A helical minibinder against a Macrococcus YozE SAM-like protein

The starting design is a 93-residue minibinder that lays two helices against a YozE SAM-like domain-containing protein from Macrococcus. Nothing here was measured experimentally: the structures and the effects on binding are all computational predictions.

Target sequence: MKQSSFYHYALTERGAKNEFGIFAEAVFNDLMFPKENLDFEKLSTYIEEYGSSDMSLSTFDKMYEAYQEWLNF

Starting binder sequence: SNELRKALEDQLADVRRKKKEIKKAKEDYPILIDNKIPETLKKYGIGPDSPIGKAYTAAMEKEKATQQIEFSSSIAELENEERALEEALAALN

Modelled complex:
Amino acid sequence: MKQSSFYHYALTERGAKNEFGIFAEAVFNDLMFPKENLDFEKLSTYIEEYGSSDMSLSTFDKMYEAYQEWLNF
Amino acid sequence: SNELRKALEDQLADVRRKKKEIKKAKEDYPILIDNKIPETLKKYGIGPDSPIGKAYTAAMEKEKATQQIEFSSSIAELENEERALEEALAALN
């Protein structure tokens, strides 16, 4: 599996019938969402400053943990 | 063993699910871009034939094409992984 950014991880969660799916769809629809590899703090700052109402920080925290597990595969 | 076979089958199902979602993103993304271009120009009162409007449209068309290449690359990698898992499962039979 090719190593990818949080953006690319989020795309694999699209269609999920849960909070991850809602967040992932919001990420996909945000054309300015960073597609490069950024650390947790930079992504959190982006979401706080520019994220839509569907990008809750609590969901982001959970998804970032899942993303780190995904990276280790 | 049965544990190994199950693990490979689970990984294969996961790869196939991820491939399906990336293929859907590849199909959806050009439409998203095509809708966003006129929406943004209208929001900011930018004429599509103005120099700024043309530059913005050209940048968005480039983004669309670049992301299509990235999606295709991701799909190809998942297809390689899928093939490797299928071969591993076949070797267990």

The binder's first helix sets Lys18 against target Thr12 and Ile22 against target Leu11. Further along, Tyr29, Leu32, Ile33 and Lys36 cover the hydrophobic patch formed by target Phe28 and Leu31, while Asp28 makes a salt bridge to target Arg14, which also has the binder's like-charged Lys24 nearby. The second helix brings Phe71 to target Leu11, pairs Glu63 with target Lys35, and reaches the target's N-terminus. Each mutant is made from, and compared with, the best design so far, the incumbent.

The first mutant, Ile22Thr, is predicted to bind far more weakly. Isoleucine rests on target Leu11, whereas with threonine the complex has no reliable pose. A smaller, polar side chain probably makes a poor partner for that leucine.

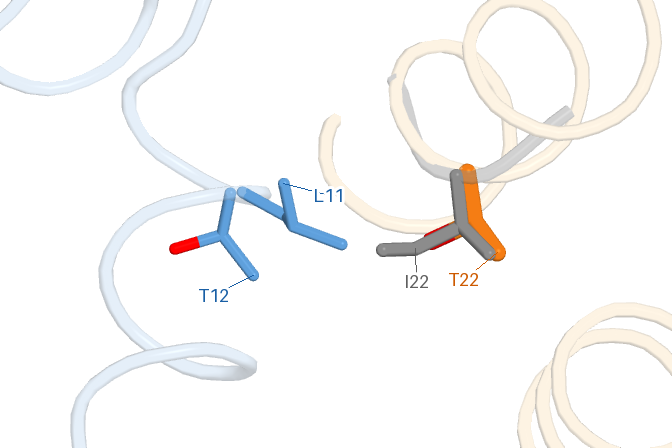
Ile22Thr is overlaid on the incumbent's pose near target Leu11 and Thr12, with the old side chain gray, the new one orange and target residues blue. Only one of the repeated predictions is pictured each time, with dashes for its possible hydrogen bonds; the description keeps to bonds found in a majority of the models.

With Lys36Phe, computed binding goes down sharply. The lysine lies against target Leu31, which might seem to suit an aromatic ring, but the mutant cannot be placed with confidence, so there are no new contacts to explain the loss.

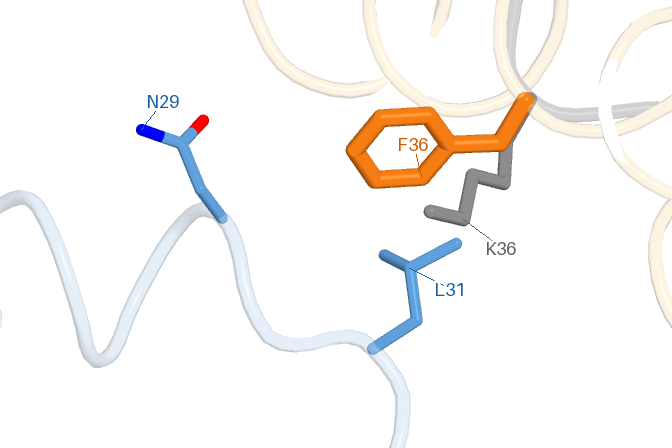
Lys36Phe is superposed on the incumbent's pose beside target Asn29 and Leu31.

Glu21Asp underperforms badly in silico. This first-helix glutamate only grazes target Leu11, Thr12, Arg14 and Gly15, yet shortening it leaves no dependable binding mode. Such faint contacts hardly explain that, though aspartate's lower helix propensity may contribute.

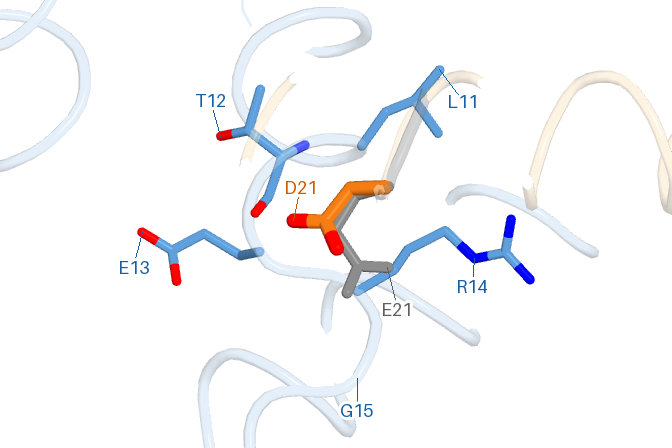
Glu21Asp is laid onto the incumbent's pose alongside target Leu11 through Gly15.

Tyr29Asp is computed to be strongly unfavorable. The tyrosine covers target Phe28 and Leu31, and with aspartate the docking becomes uncertain, presumably because a short, charged group is ill suited to a greasy surface. The starting design remains the incumbent.

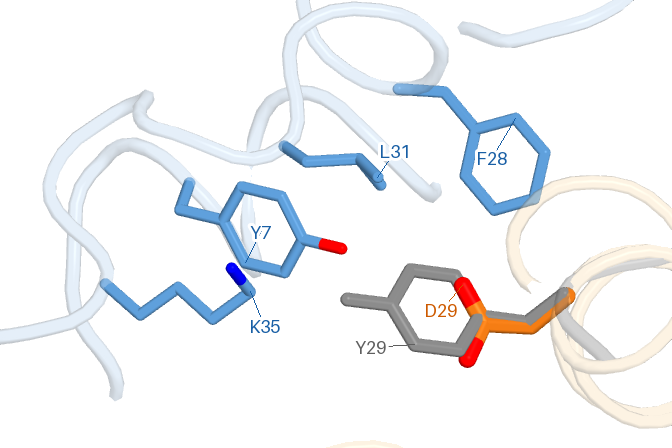
Tyr29Asp is overlaid on the incumbent's pose among target Tyr7, Phe28, Leu31 and Lys35.

Glu81Lys, on the second helix, is predicted to bind far more tightly. The glutamate merely brushes target Met1, while the lysine lies against target Trp70 and Phe73, aromatic rings that plausibly suit its long, cationic side chain. The interface adjusts elsewhere too: binder Lys18 gains a salt bridge to target Glu13, binder Ile22 reaches target Thr12, and binder Gln67 hydrogen-bonds to target His8. Binder Lys24 also no longer sits close to target Arg14, so the benefit may be spread widely. This mutant becomes the incumbent.

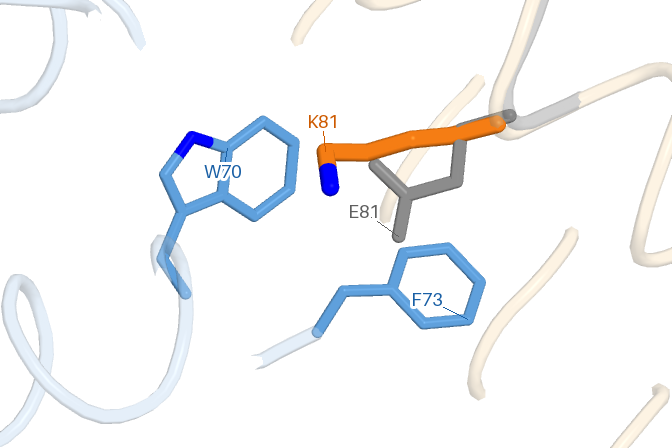
Glu81Lys is shown with target Trp70 and Phe73, the previous binder superposed on the mutant's pose.

Lys18Ser is predicted to impair binding. Serine still touches target Thr12 and Trp70, even hydrogen-bonding to the tryptophan, but it gives up the salt bridge to target Glu13. Binder Leu78 and Lys81 also come off that tryptophan, and binder Glu21 off target Arg14. The long, charged side chain seems to help organize this region, and it stays.

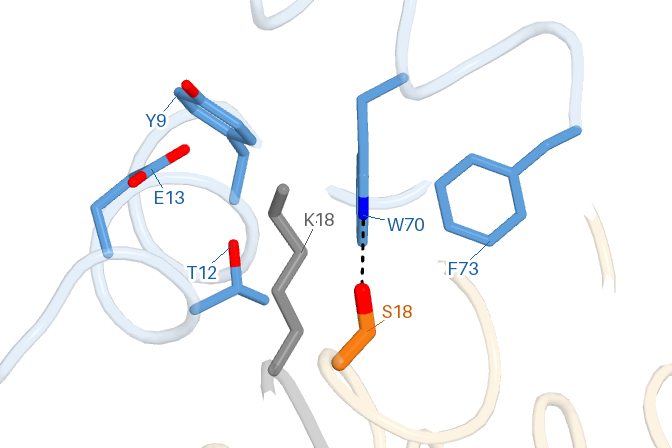
Lys18Ser is shown among target Tyr9, Thr12, Glu13, Trp70 and Phe73.

The double mutant Glu21Phe/Phe71Asp underperforms by a wide margin in silico. In the incumbent, Glu21 contacts target Thr12 and Arg14, and Phe71 contacts target His8 and Leu11; the mutant yields no trustworthy pose. Trading an interfacial ring for a carboxylate is a likely cost, but the two edits cannot be separated.

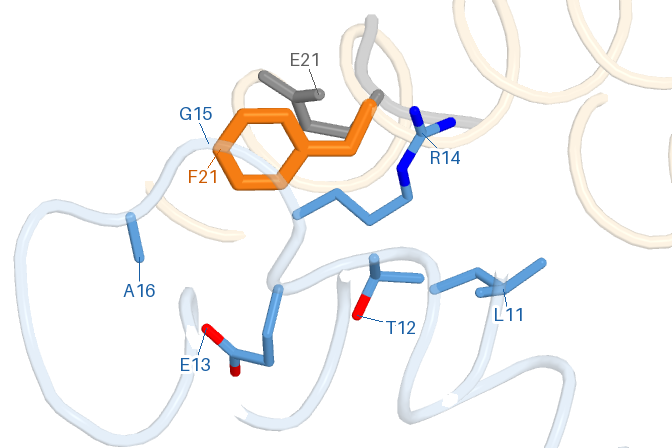
The Glu21Phe edit is laid onto the incumbent's pose next to target Leu11 through Ala16.

Computed binding goes up markedly with Leu78Ile. Both isomers sit against target Trp70, so the visible differences lie elsewhere. Binder Val15 now meets that tryptophan, binder Lys18 meets target Tyr9, and binder Ser74 hydrogen-bonds to target Ser4, although binder Ile22 loses target Leu11. The β-branched side chain may seat the helices a little differently. Ile78 is carried forward with Lys81.

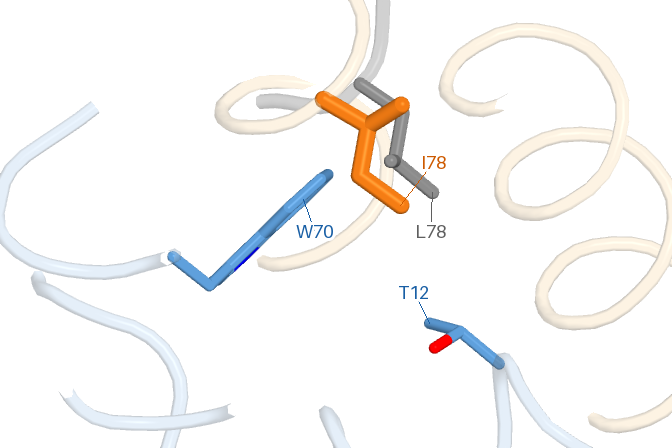
Leu78Ile is shown beside target Thr12 and Trp70.

Leu32Tyr/Lys81Val is predicted to bind much more weakly. Tyr32 keeps target Phe28 and Leu31 and adds a hydrogen bond to the backbone of target Asn29, but binder Tyr29 and Ile33 lose Leu31 as binder Met60 picks it up. Val81 still touches target Trp70 and Phe73, yet cannot make the hydrogen bonds that the incumbent's lysine donates to their backbone. Either the disturbed patch or the missing bonds could be responsible.

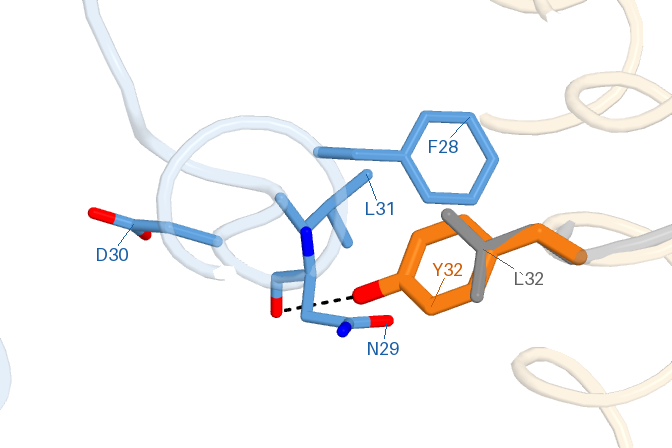
The Leu32Tyr edit is shown against target Phe28, Asn29, Asp30 and Leu31.

Glu21Asn/Ile22Leu outperforms the incumbent in silico. Where glutamate simply leans on target Thr12 and Arg14, asparagine hydrogen-bonds to the backbone of both, its amide offering a donor that a carboxylate lacks. Leu22 holds target Thr12 and recovers Leu11. Binder Asp28 also nestles against target Arg14, while binder Tyr29 slips off target Leu31. Either edit could supply the gain, and both pass into the new incumbent.

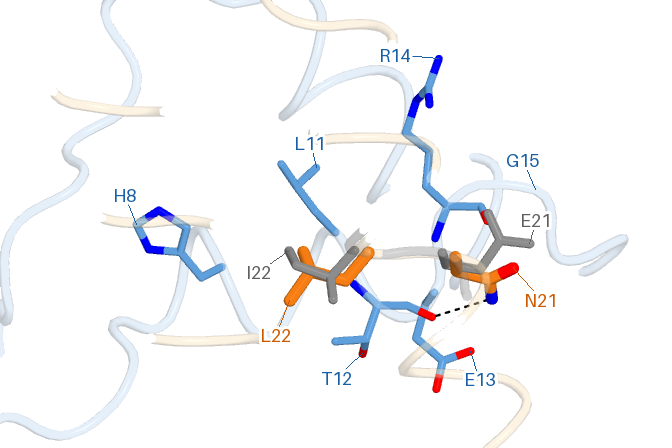
Glu21Asn/Ile22Leu is shown with target His8 and Leu11 through Gly15.

Arg17Val leaves computed binding essentially unchanged. The arginine's salt bridge to target Glu13 disappears, valine finds no stable partner, and binder Lys24 again approaches target Arg14. The bridge appears dispensable, perhaps because binder Lys18 pairs with the same glutamate. The incumbent stands.

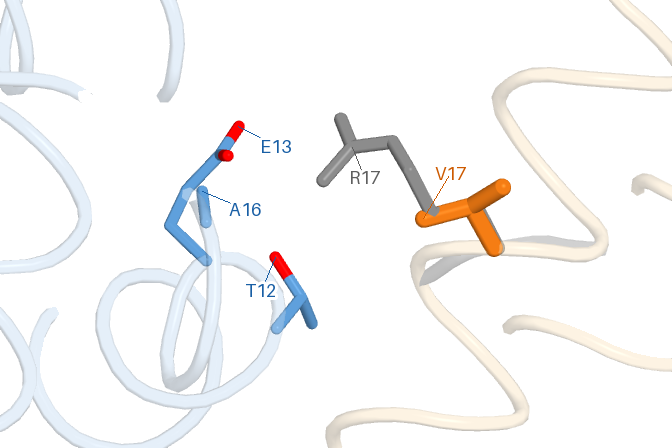
Arg17Val is shown near target Thr12, Glu13 and Ala16.

Asn21Trp/Ala25Met is computed to be highly unfavorable. Tryptophan keeps a backbone hydrogen bond to target Arg14 and reaches Gly15, but loses the bond to target Thr12. Methionine extends from alanine's contact, target Leu11, onto Arg14 and Phe28. Although binder Tyr29 gains target Lys35, binder Leu22 loses target Leu11, and binder Asp28 loses both its packing and its salt bridge with target Arg14. Together the bulky side chains seem to displace better contacts than they make.

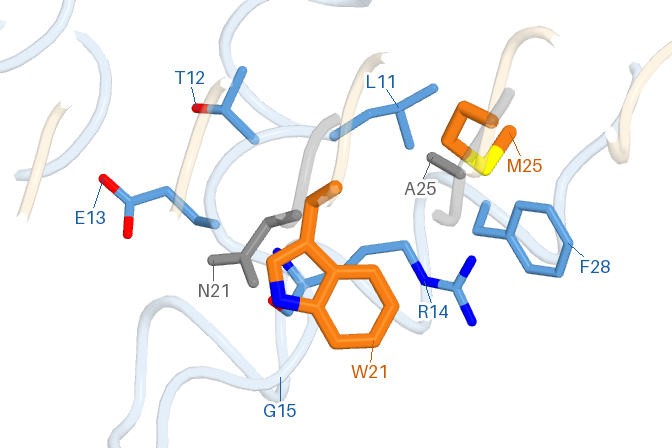
Asn21Trp/Ala25Met is shown with target Leu11 through Gly15 and Phe28.

Lys18Arg performs on a par with the incumbent in silico and is not adopted. Arginine preserves the contacts with target Tyr9, Thr12 and Trp70 and the bridge to Glu13. It adds a hydrogen bond to Thr12, while binder Asp28 loses its packing against target Arg14. Set beside the serine mutant, this suggests that length and positive charge are what count here.

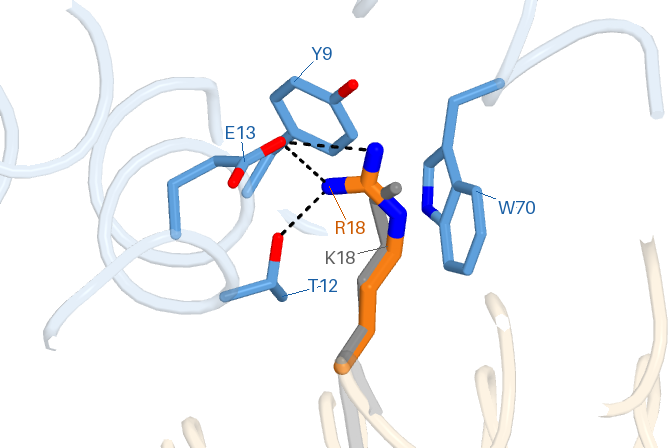
Lys18Arg is shown amid target Tyr9, Thr12, Glu13 and Trp70.

Tyr29Phe makes no appreciable difference to predicted binding. The ring stays on target Phe28 and also touches target Lys35, and binder Asp28 again eases away from target Arg14. The hydroxyl therefore looks unnecessary, whereas the earlier aspartate suggests that the ring matters. Tyrosine is retained.

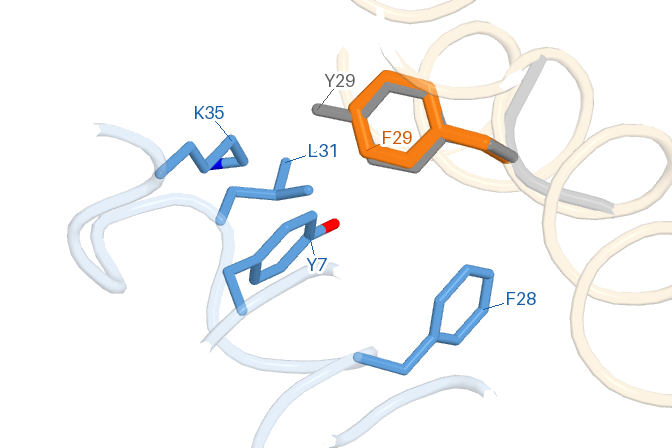
Tyr29Phe is shown with target Tyr7, Phe28, Leu31 and Lys35.

For Glu70Phe/Ser74Val, computed binding holds about level. Both positions remain against target His8, but the salt bridge from Glu70 to target Lys2 goes, as do the hydrogen bonds from Ser74 to target Ser4 and from binder Glu77 to that serine's backbone. New packing, of Val74 on target Ser4 and binder Tyr29 on target Leu31, may compensate. Neither edit is kept.

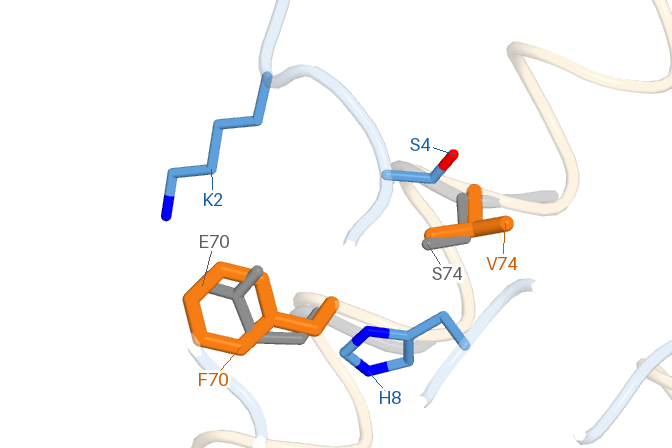
Glu70Phe/Ser74Val is shown facing target Lys2, Ser4 and His8.

Gln11Lys/Ala25Ser is computed to be roughly neutral. Lys11 reaches target Phe73, where glutamine has no lasting contact, and Ser25 keeps target Leu11 while hydrogen-bonding to target Arg14. Binder Asp28 gives up its packing on that arginine. The added contacts bring no clear advantage, so the incumbent is unchanged.

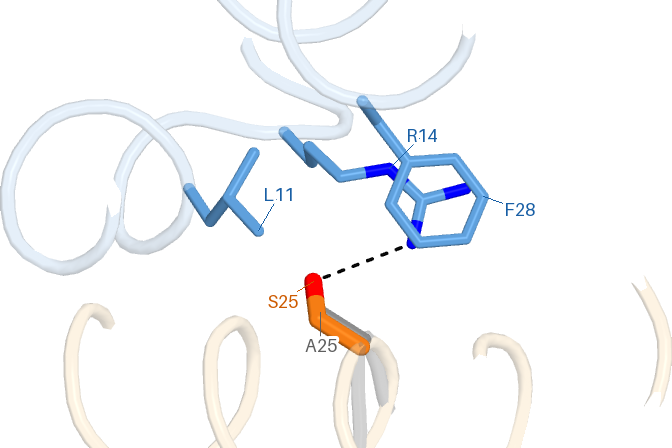
The Ala25Ser edit is shown near target Leu11, Arg14 and Phe28.

Glu77Ile is predicted to bind about as well as the incumbent and is not taken up. Isoleucine stays against target Gln3 but forfeits the hydrogen bonds to the side chain and backbone of target Ser4, and binder Asp28 loses its packing on target Arg14. Bonds to this terminal loop may be worth little more than bonds to water.

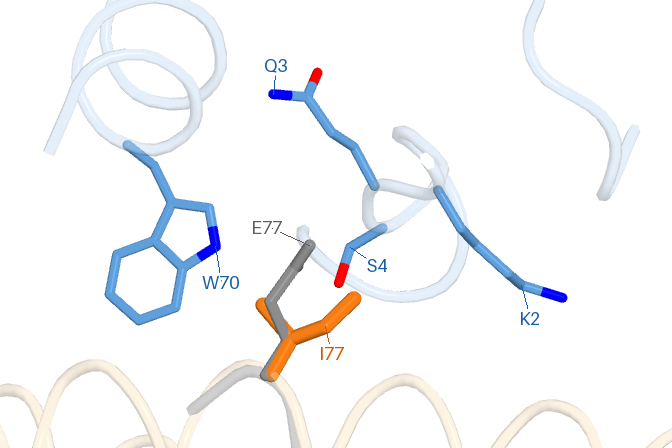
Glu77Ile is shown with target Lys2, Gln3, Ser4 and Trp70.

The best design overall carries Glu21Asn/Ile22Leu/Leu78Ile/Glu81Lys. It has a confidently modelled interface and is predicted to bind far more tightly than the start.

Final binder sequence: SNELRKALEDQLADVRRKKKNLKKAKEDYPILIDNKIPETLKKYGIGPDSPIGKAYTAAMEKEKATQQIEFSSSIAEIENKERALEEALAALN

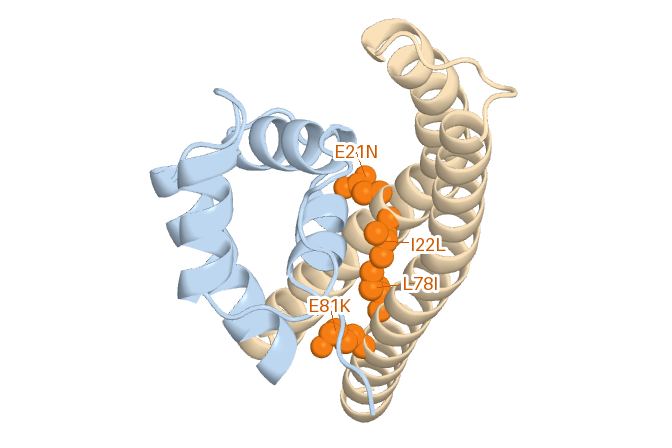
The whole final complex is shown with the target pale blue, the binder pale orange and the side chains that differ from the start as orange spheres.

The predictions favor a binder that covers three neighboring parts of this target. At target Trp70 and Phe73, they favor isoleucine at binder position 78 and a lysine at 81 that both lies on the rings and bonds to the backbone, with Val15 and Leu85 alongside. Along target Leu11 to Arg14, they favor a long cation at binder position 18, asparagine at 21 together with leucine at 22, and a small residue at 25, in a setting where binder Phe71 rests on Leu11 and binder Asp28 pairs with Arg14. At target Phe28 and Leu31, they favor an aromatic ring at binder position 29, with Leu32, Ile33 and Lys36 left in place.

The polar contacts of binder positions 17, 70, 74 and 77 appear negotiable. The predictions argue against serine at 18, aspartate at 21 or 29, threonine at 22 and phenylalanine at 36. They also disfavor three combinations whose parts remain unresolved: bulk at both 21 and 25, phenylalanine at 21 with aspartate at 71, and tyrosine at 32 with valine at 81.